# Substitutions in an antibody Fv against a Fibrobacter cold shock domain

The target is a cold shock domain-containing protein from Fibrobacter sp., possibly a single domain of it. The site spans strands and loops bearing aromatic, aliphatic and charged side chains. Every structure and outcome here is computed, and none is an experimental measurement.

Target sequence: MPSGRVRFFNDIIGSGFIESECEPGVIRFSYRDISKTGYRIVNEGQRVAFKLLRTERGPVAVEIIPEADQQ

Starting Fv: VH: QVQLQQSGAELVRPGASVTLSCKASGYPFTNFRIHWVKQTPVHGLEWIGTIIPLYDSTAYNQKFKGKAILTAGKSSSTAYMELRSLTSEDSAVYYCTGARPGAVYWGQGTLVTVSA VL: DVVMTQTPLSLPVSLGDQASISCRSSQSLVDQFGNTYLHWYLQKPGQSPNLLIYKASDRASGVPDRFSGSGSGTDFTLKISRVEAEDLGVYFCSQTLQIPTTFGGGTKLEIK

Folding the sequences together gives this model.
């Protein structure tokens, strides 16, 4: 399962993007795709695991699982 | 319905500290960032910083580092802001806010007056 | 910090007039995916600010359709098609793309 760090998350819009070695550039995500079995909020710099979907509009992260804050 | 209820007005001496509170109800407290905003006639609205109560994770406007300290009590659904070493420049209305996609909730504001 | 510049500072109107308020940012507020991080608030006298428009053009719940937002990149406009008494107060734009979040200096909508 790919991992990366949250570069950005905006609570008013409910969107953000992740940086990961598995993909050049940034990978966008929606708050709705943060796993319901974990916490549904992320902070910039937080490590996450995710599934990468490739869409016509570029890569999207889904099934996002925040890792524990202890790094 | 979401409510952010702030603590009452403060009249304080220069050099003292004060702690303002912001109690949240009507939503899962741990799923929101709480932001703090200062309003003065001279500078308008200024963002102070934010806290994610679940992680006790903070970010600050560099202008307010050392002036403001943000904390939260998860069991009480309450965010706190301590303002240190008060001067007349700290006299303002202070708001707490929370947001979800398409909505922003504001507390009613707390007036802080610093006078000798 | 991203500087937000509003014009005019004061906008006197008669009820029923159209009103237009400008907000300009020192940097683009659009990310590489086309999301725009520009929001509009109204602070009515004696009240906290309330969200009117987010993402430059999306109305918040309960906001009448006489309010519309438009703009791109660094240049944004809030329009009120027919001003009502309840619309009076101070309007602020705000950006949330970069920390610190910053606000415009405000535009006071008031009766001529």
């Amino acid at each position: 399962m790919p991992s990366g760090r949250v570069r950005f998350f905006n609570d008013i819009i409910g969107s953000g993007f992740i940086e990961s070695e598995c993909e050049p550039g940034v990978i966008r995500f929606s708050y709705r795709d943060i796993s319901k079995t974990g916490y549904r909020i992320v902070n910039e710099g937080q490590r996450v695991a995710f599934k990468l979907l490739r869409t016509e509009r570029g890569p999207v992260a889904v099934e996002i699982i925040p890792e524990a804050d202890q790094q | 319905q979401v409510q952010l209820q702030q603590s009452g007005a403060e009249l304080v001496r220069p050099g003292a500290s004060v702690t303002l509170s912001c109690k949240a109800s009507g939503y899962p407290f741990t799923n929101f960032r709480i932001h703090w905003v200062k309003q003065t006639p001279v500078h308008g609205l200024e963002w102070i910083g934010t806290i994610i109560p679940l992680y006790d994770s903070t970010a600050y406007n560099q202008k307010f580092k050392g002036k403001a300290i943000l904390t939260a009590g998860k069991s009480s659904s309450t965010a706190y802001m301590e303002l240190r070493s008060l001067t007349s420049e700290d006299s303002a209305v202070y708001y707490c806010t929370g947001a979800r996609p398409g909505a922003v909730y504001w507390g009613q504001g707390t007036l802080v007056t610093v006078s000798a | 910090d991203v500087v937000m510049t509003q014009t005019p500072l004061s906008l006197p109107v008669s009820l029923g007039d159209q009103a237009s308020i400008s907000c300009r940012s020192s940097q683009s507020l659009v990310d590489q995916f086309g999301n725009t991080y520009l929001h509009w608030y109204l602070q009515k006298p004696g009240q906290s600010p309330n969200l009117l428009i987010y993402k430059a053009s999306d109305r918040a719940s309960g906001v009448p359709d006489r309010f519309s937002g438009s703009g791109s990149g660094t240049d944004f406009t809030l329009k009120i098609s027919r001003v009502e008494a309840e619309d009076l107060g101070v309007y602020f734009c705000s950006q949330t793309l970069q920390i610190p979040t910053t606000f415009g200096g405000g535009t006071k909508l008031e009766i001529k």

H: and L: mark the binder's heavy and light chains, numbered sequentially rather than by an antibody scheme. Unprefixed residues are the target's. Each variant is compared with the parent, the best design so far.

## H:p.Phe32Leu, H:p.Ala99Thr, L:p.Asn35Asp and L:p.Leu97Phe

H:Phe32 grazes Ile41, H:Ala99 in CDR-H3 rests on Asp11, L:Asn35 brushes Ser15, and L:Leu97 lies against Phe8. The combination is computed to be favorable and becomes the parent.

H:Thr99 reaches Ile12 as well as Asp11, and L:Asp35 forms a salt bridge with Arg28, while H:Leu32 and L:Phe97 make only glancing contact. Elsewhere, H:Arg33 loses its salt bridge to Glu44. The added packing and charge pairing may contribute, but neither is isolated.

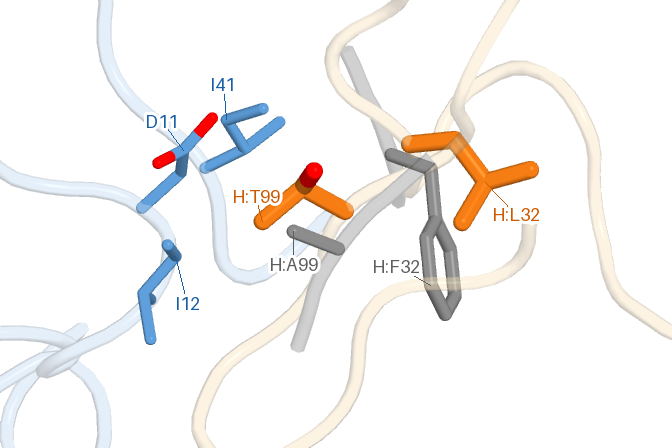
H:p.Ala99Thr and H:p.Phe32Leu beside Asp11, Ile12 and Ile41, with old side chains gray, new ones orange and target residues blue. Only one of the repeated predictions is pictured each time, with dashes for its possible hydrogen bonds; some don't hold up in repeat predictions, and the text doesn't count them.

## L:p.His39Tyr

L:His39 in CDR-L1 sits against Ile12 and Ile13. Tyrosine here is predicted to diminish binding. It keeps both contacts and adds a hydrogen bond to Asn10, but L:Tyr54 loses Ile12. The larger ring may crowd the packing around this hydrophobic loop.

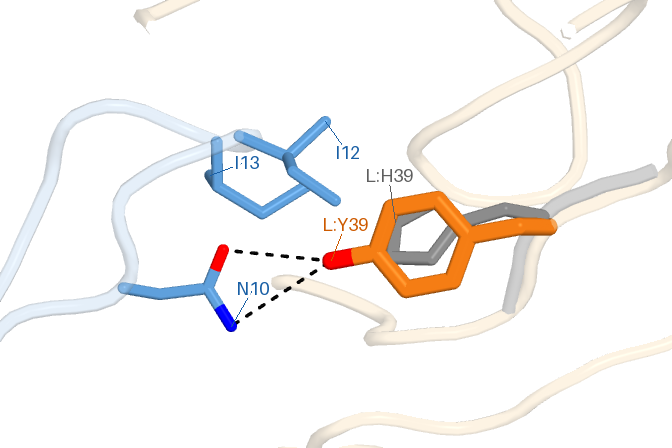
L:p.His39Tyr with Asn10, Ile12 and Ile13.

## L:p.Ile99Lys

L:Ile99 in CDR-L3 has no lasting contact with the target. The substitution is predicted to boost binding and is carried forward. Lysine forms a salt bridge with Glu44, probably because its long, positively charged side chain reaches a carboxylate that isoleucine cannot pair with.

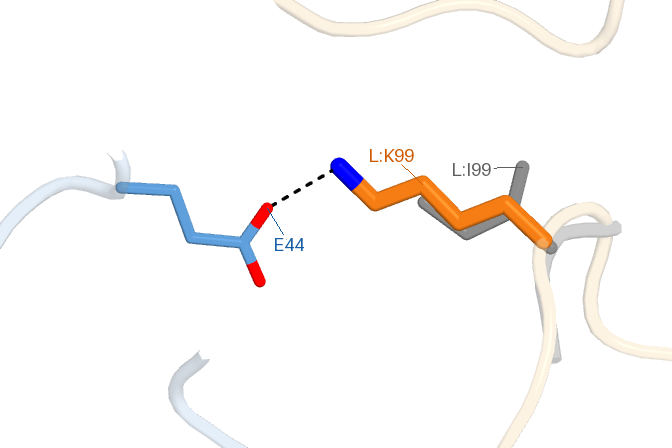
L:p.Ile99Lys with Glu44.

## H:p.Leu32Phe, H:p.Tyr55Leu, L:p.Phe97Tyr and L:p.Lys99Ser

H:Tyr55 in CDR-H2 lies across Ile41, Val42, Asn43, Gln46 and Asp69, hydrogen bonding to Gln46 and the Ile41 backbone. L:Lys99 pairs with Glu44, while H:Leu32 and L:Phe97 skim Ile41 and Phe8, respectively. This set is expected to hurt.

H:Leu55 retains only Asn43, L:Ser99 loses the salt bridge, and the other two remain peripheral. Either loss could account for the decline.

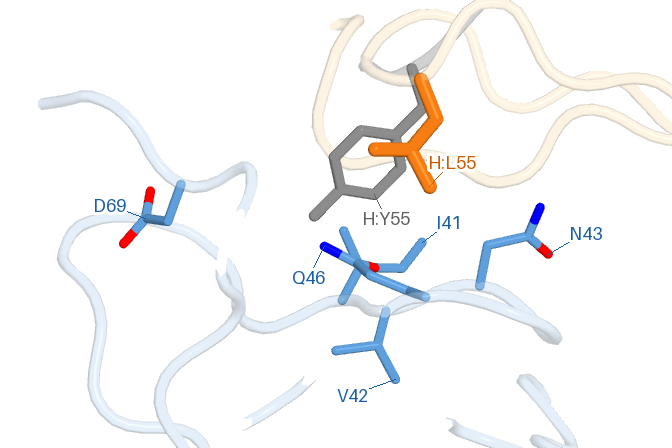
H:p.Tyr55Leu with Ile41, Val42, Asn43, Gln46 and Asp69.

## H:p.Tyr55Ser, H:p.Arg100Lys, L:p.Asp35Gly and L:p.Phe97Leu

Alongside H:Tyr55 and its broad footprint, this variant replaces three residues that make faint contact in this parent: H:Arg100 with Asp11 and Ile12, L:Asp35 with Ser15 and Arg28, and L:Phe97 with Phe8. It is computed to be unfavorable.

H:Ser55 offers only a hydrogen bond to Asn43, which H:Ser57 gives up, and L:Gly35 leaves the interface. A small hydroxyl side chain probably cannot stand in for the ring.

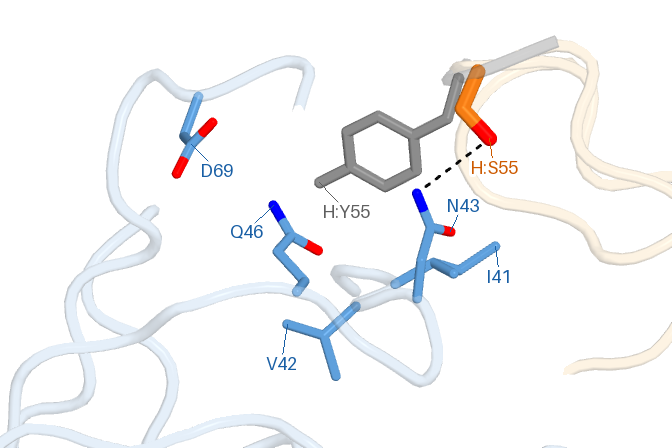
H:p.Tyr55Ser with Ile41, Val42, Asn43, Gln46 and Asp69.

## H:p.Thr30Phe, H:p.Leu54Met, H:p.Tyr55Ser and L:p.Phe33Asp

H:Thr30 and H:Leu54 meet Tyr39, and H:Leu54 adjoins H:Tyr55 on Ile41. L:Phe33 in CDR-L1 covers Phe17, Val26 and Arg28. Together the substitutions are predicted to be damaging.

The Tyr39 contacts survive, but H:Met54 and H:Ser55 both let go of Ile41. L:Asp33 gains a salt bridge to Arg28 and loses Phe17 and Val26. Removing two aromatic rings may cost more than new charge pairs return.

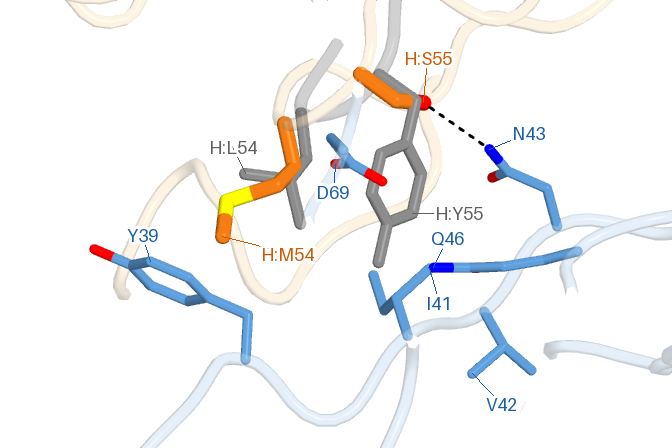
H:p.Tyr55Ser and H:p.Leu54Met with Tyr39, Ile41, Asn43 and Gln46.

## H:p.Ile52Val, H:p.Tyr55Arg, L:p.Asp35Glu and L:p.Tyr37Trp

H:Ile52 and H:Tyr55 share Ile41 and Asn43, L:Asp35 sits lightly by Ser15 and Arg28, and L:Tyr37 presses on Phe8, Asn10 and Ile13. Predicted binding diminishes sharply. The complex cannot be modelled reliably, so the new contacts are unknown. Altering well-packed tyrosines on both chains is a plausible cause.

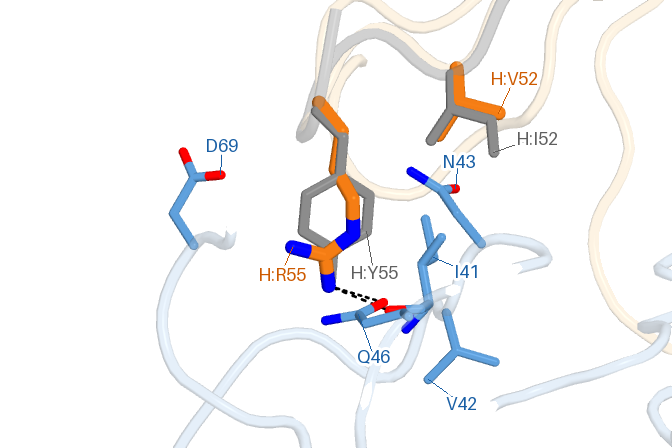
H:p.Tyr55Arg and H:p.Ile52Val with Ile41, Val42, Asn43 and Gln46.

## H:p.Arg33Phe, H:p.Pro101Gly, L:p.Asp31Ser and L:p.Gln32Asn

H:Arg33 in CDR-H1 contacts Phe9 and Asp11 and hydrogen bonds to the Val42 backbone. H:Pro101 rests on Gly14 and Tyr31, L:Asp31 meets Phe17, and L:Gln32 grazes Val26. The variant is computed to be strongly unfavorable.

No dependable binding arrangement emerges. Glycine may loosen CDR-H3, or phenylalanine may fit poorly beside Asp11, but these effects cannot be separated.

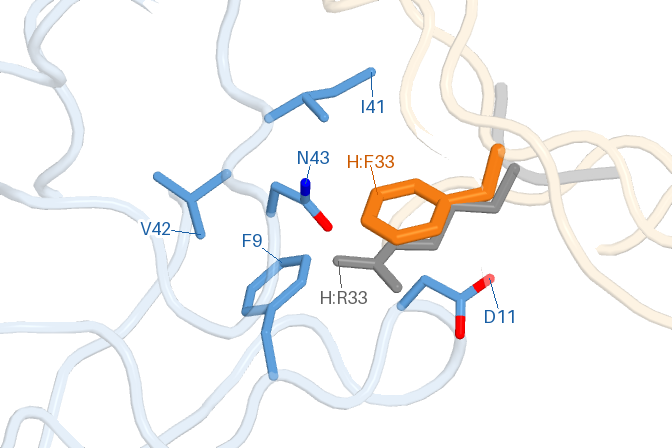
H:p.Arg33Phe with Phe9, Asp11 and Val42.

## H:p.Arg33Thr

Here H:Arg33, with its contacts to Phe9, Asp11 and Val42, is replaced alone. Threonine is predicted to be advantageous and joins the parent.

It keeps only Asp11, and H:Ile52 loses Ile41, so the contacts do not explain the gain. Perhaps a compact polar residue is easier to accommodate than a long, flexible, charged one.

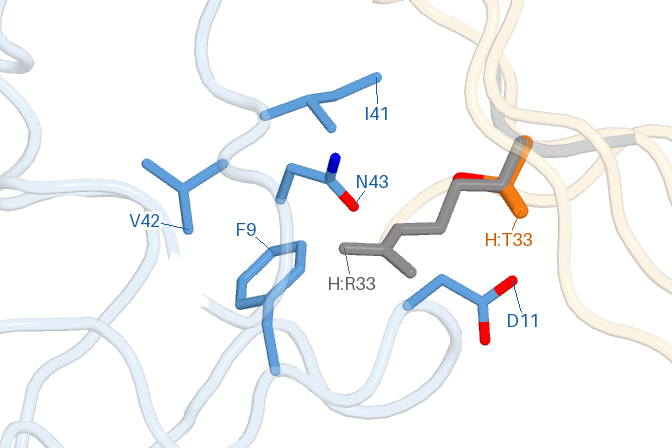
H:p.Arg33Thr with Phe9, Asp11 and Val42.

## H:p.Gly102Ile, H:p.Val104Met, L:p.Phe33Tyr and L:p.Asp35Ser

H:Gly102 makes a backbone-to-backbone hydrogen bond with Ile12, which H:Val104 also touches. L:Phe33 covers Phe17, Val26 and Arg28, and L:Asp35 pairs with Arg28 in this parent. These changes are expected to hurt.

H:Ile102 packs against Ile12 and Ile13 but lacks the backbone bond, while H:Met104 and L:Ser35 disengage. L:Tyr33 keeps Phe17 and Arg28 and bonds to the Val26 backbone. A disturbed CDR-H3 fit and the missing salt bridge are both candidate causes.

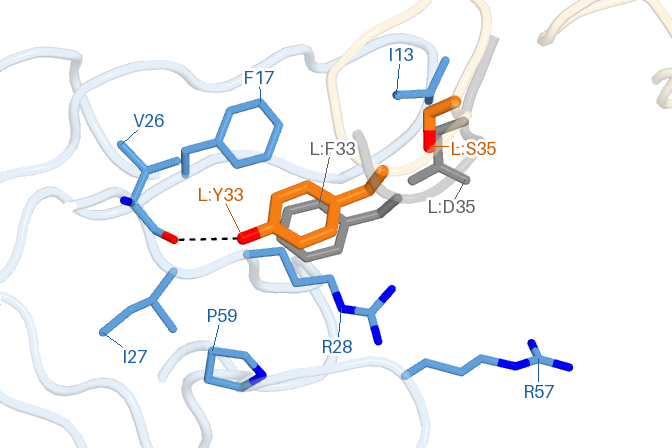
L:p.Phe33Tyr and L:p.Asp35Ser with Phe17, Val26 and Arg28.

## H:p.Leu32Ile, H:p.Ser57Gln, H:p.Pro101Arg and L:p.Tyr54Ile

H:Leu32 skims Ile41, H:Ser57 hydrogen bonds to Asn43, H:Pro101 sits on Gly14 and Tyr31, and the framework residue L:Tyr54 contacts Ile12. The set is predicted to be severely damaging.

H:Arg101 keeps Tyr31 but brings a positive charge close to Arg40. H:Gln57 loses the hydrogen bond, and L:Ile54 scarcely reaches Ile12. Repulsion and looser packing probably compound each other.

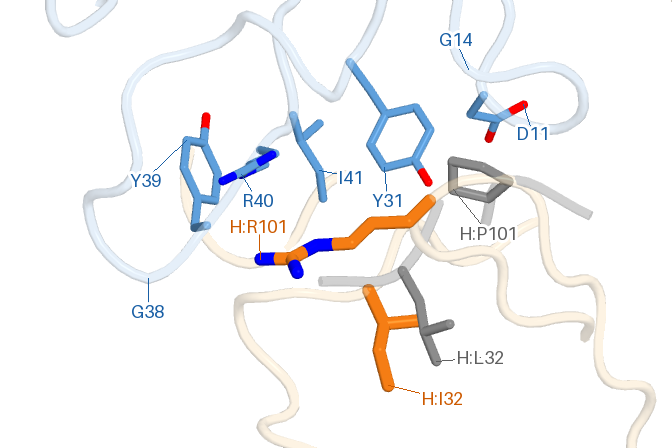
H:p.Pro101Arg and H:p.Leu32Ile with Gly14, Tyr31, Arg40 and Ile41.

## L:p.Thr36Ala

L:Thr36 in CDR-L1 only brushes Ile13. Alanine is predicted to be tolerated, with no clear change, and the parent stands. The faint contact persists, suggesting that this side chain contributes little.

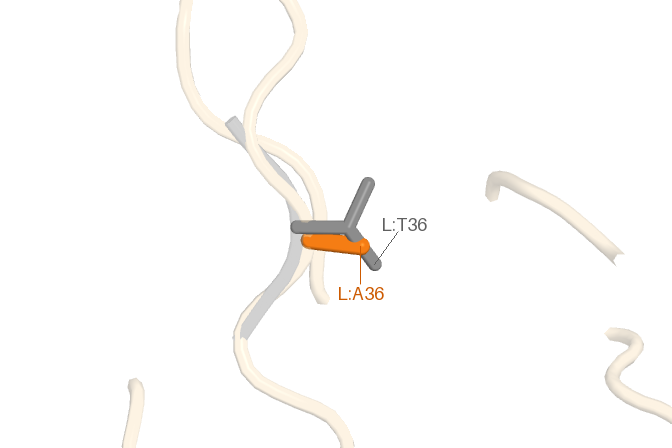
L:p.Thr36Ala, with no target residue close enough to be drawn.

## L:p.Phe33Asp

This variant changes only the ring lying on Phe17, Val26 and Arg28. It is computed to be unfavorable. Aspartate forms a salt bridge with Arg28 but abandons the other two residues, although L:Gln32 picks up Phe17. This patch appears to value hydrophobic coverage above another charge pair.

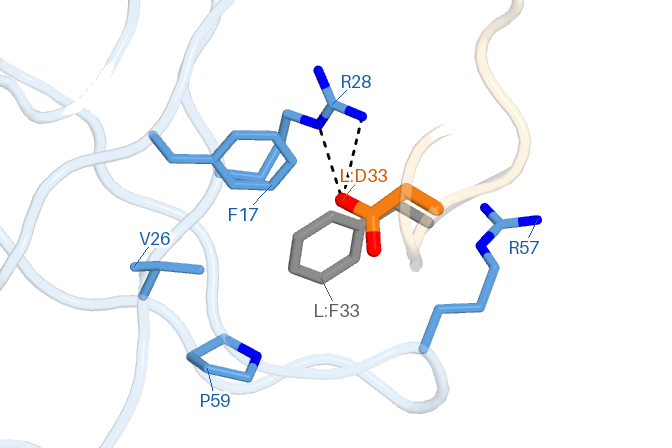
L:p.Phe33Asp with Phe17, Val26 and Arg28.

## L:p.Lys99Ile

L:Lys99, the partner of Glu44, returns to its starting identity. The reversal is predicted to diminish binding. Isoleucine again finds no stable contact, which supports the salt bridge as the source of lysine's advantage.

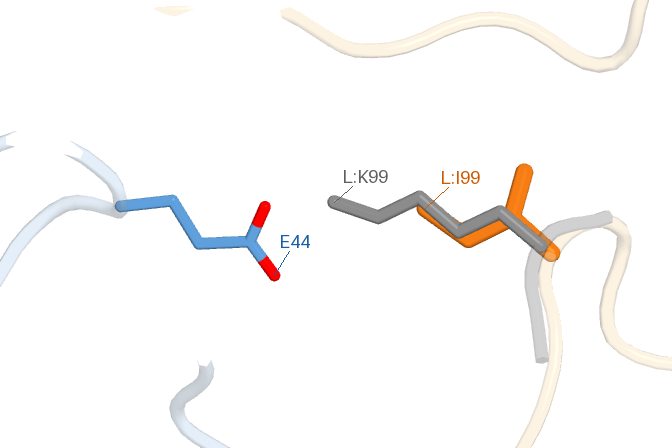
L:p.Lys99Ile with Glu44.

## L:p.Tyr37Phe

L:Tyr37 in CDR-L1 packs against Phe8, Asn10 and Ile13. Removing its hydroxyl is expected to hurt. Phenylalanine keeps all three neighbors, so the local contacts offer no explanation. On the other chain, H:Tyr55 loses its hydrogen bond to Gln46, which may reflect a subtle shift in seating.

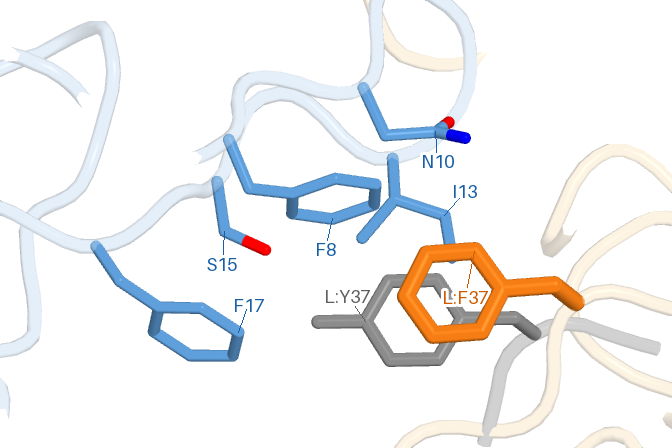
L:p.Tyr37Phe with Phe8, Asn10 and Ile13.

## The best design and what the target favors

The best design carries H:p.Phe32Leu, H:p.Arg33Thr, H:p.Ala99Thr, L:p.Asn35Asp, L:p.Leu97Phe and L:p.Ile99Lys. It is computed to be far more favorable than the starting Fv, with moderate confidence in the modelled interface.

Final Fv: VH: QVQLQQSGAELVRPGASVTLSCKASGYPFTNLTIHWVKQTPVHGLEWIGTIIPLYDSTAYNQKFKGKAILTAGKSSSTAYMELRSLTSEDSAVYYCTGTRPGAVYWGQGTLVTVSA VL: DVVMTQTPLSLPVSLGDQASISCRSSQSLVDQFGDTYLHWYLQKPGQSPNLLIYKASDRASGVPDRFSGSGSGTDFTLKISRVEAEDLGVYFCSQTFQKPTTFGGGTKLEIK

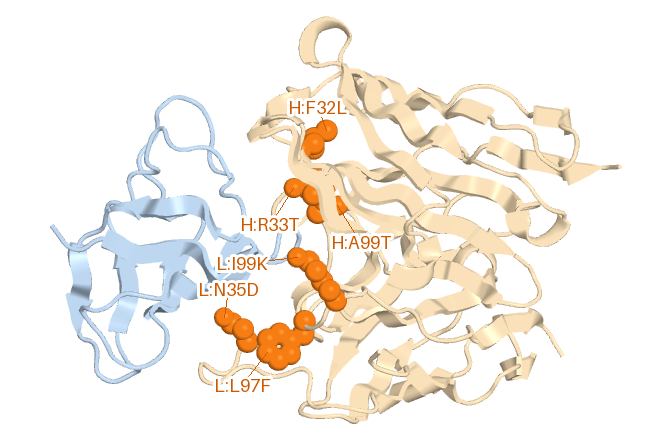
The whole final complex, with the target pale blue, the binder pale orange and side chains that differ from the start as orange spheres.

The predictions favor aromatic coverage, with L:Phe33 over Phe17, Val26 and Arg28, and L:Tyr37, hydroxyl included, against Phe8, Asn10 and Ile13. H:Tyr55 also seems worth keeping along Ile41 to Gln46, although it is never replaced alone.

Around Asp11 to Gly14, they favor compact residues: threonine over arginine at H:33 and histidine over tyrosine at L:39. H:Thr99, H:Pro101 and H:Gly102 suit the same loop, on evidence from combined substitutions only. Hydrogen bonds from H:His35 to Asp11 and L:Thr96 to Asn10 are present in both the starting and final models but remain untested.

Complementary charge is predicted to help where it sacrifices no packing, most clearly with L:Lys99 opposite Glu44 and more tentatively with L:Asp35 opposite Arg28. The predictions argue against trading a well-seated ring for a salt bridge and, less conclusively, against enlarging H:Gly102 or placing positive charge at H:101 near Arg40.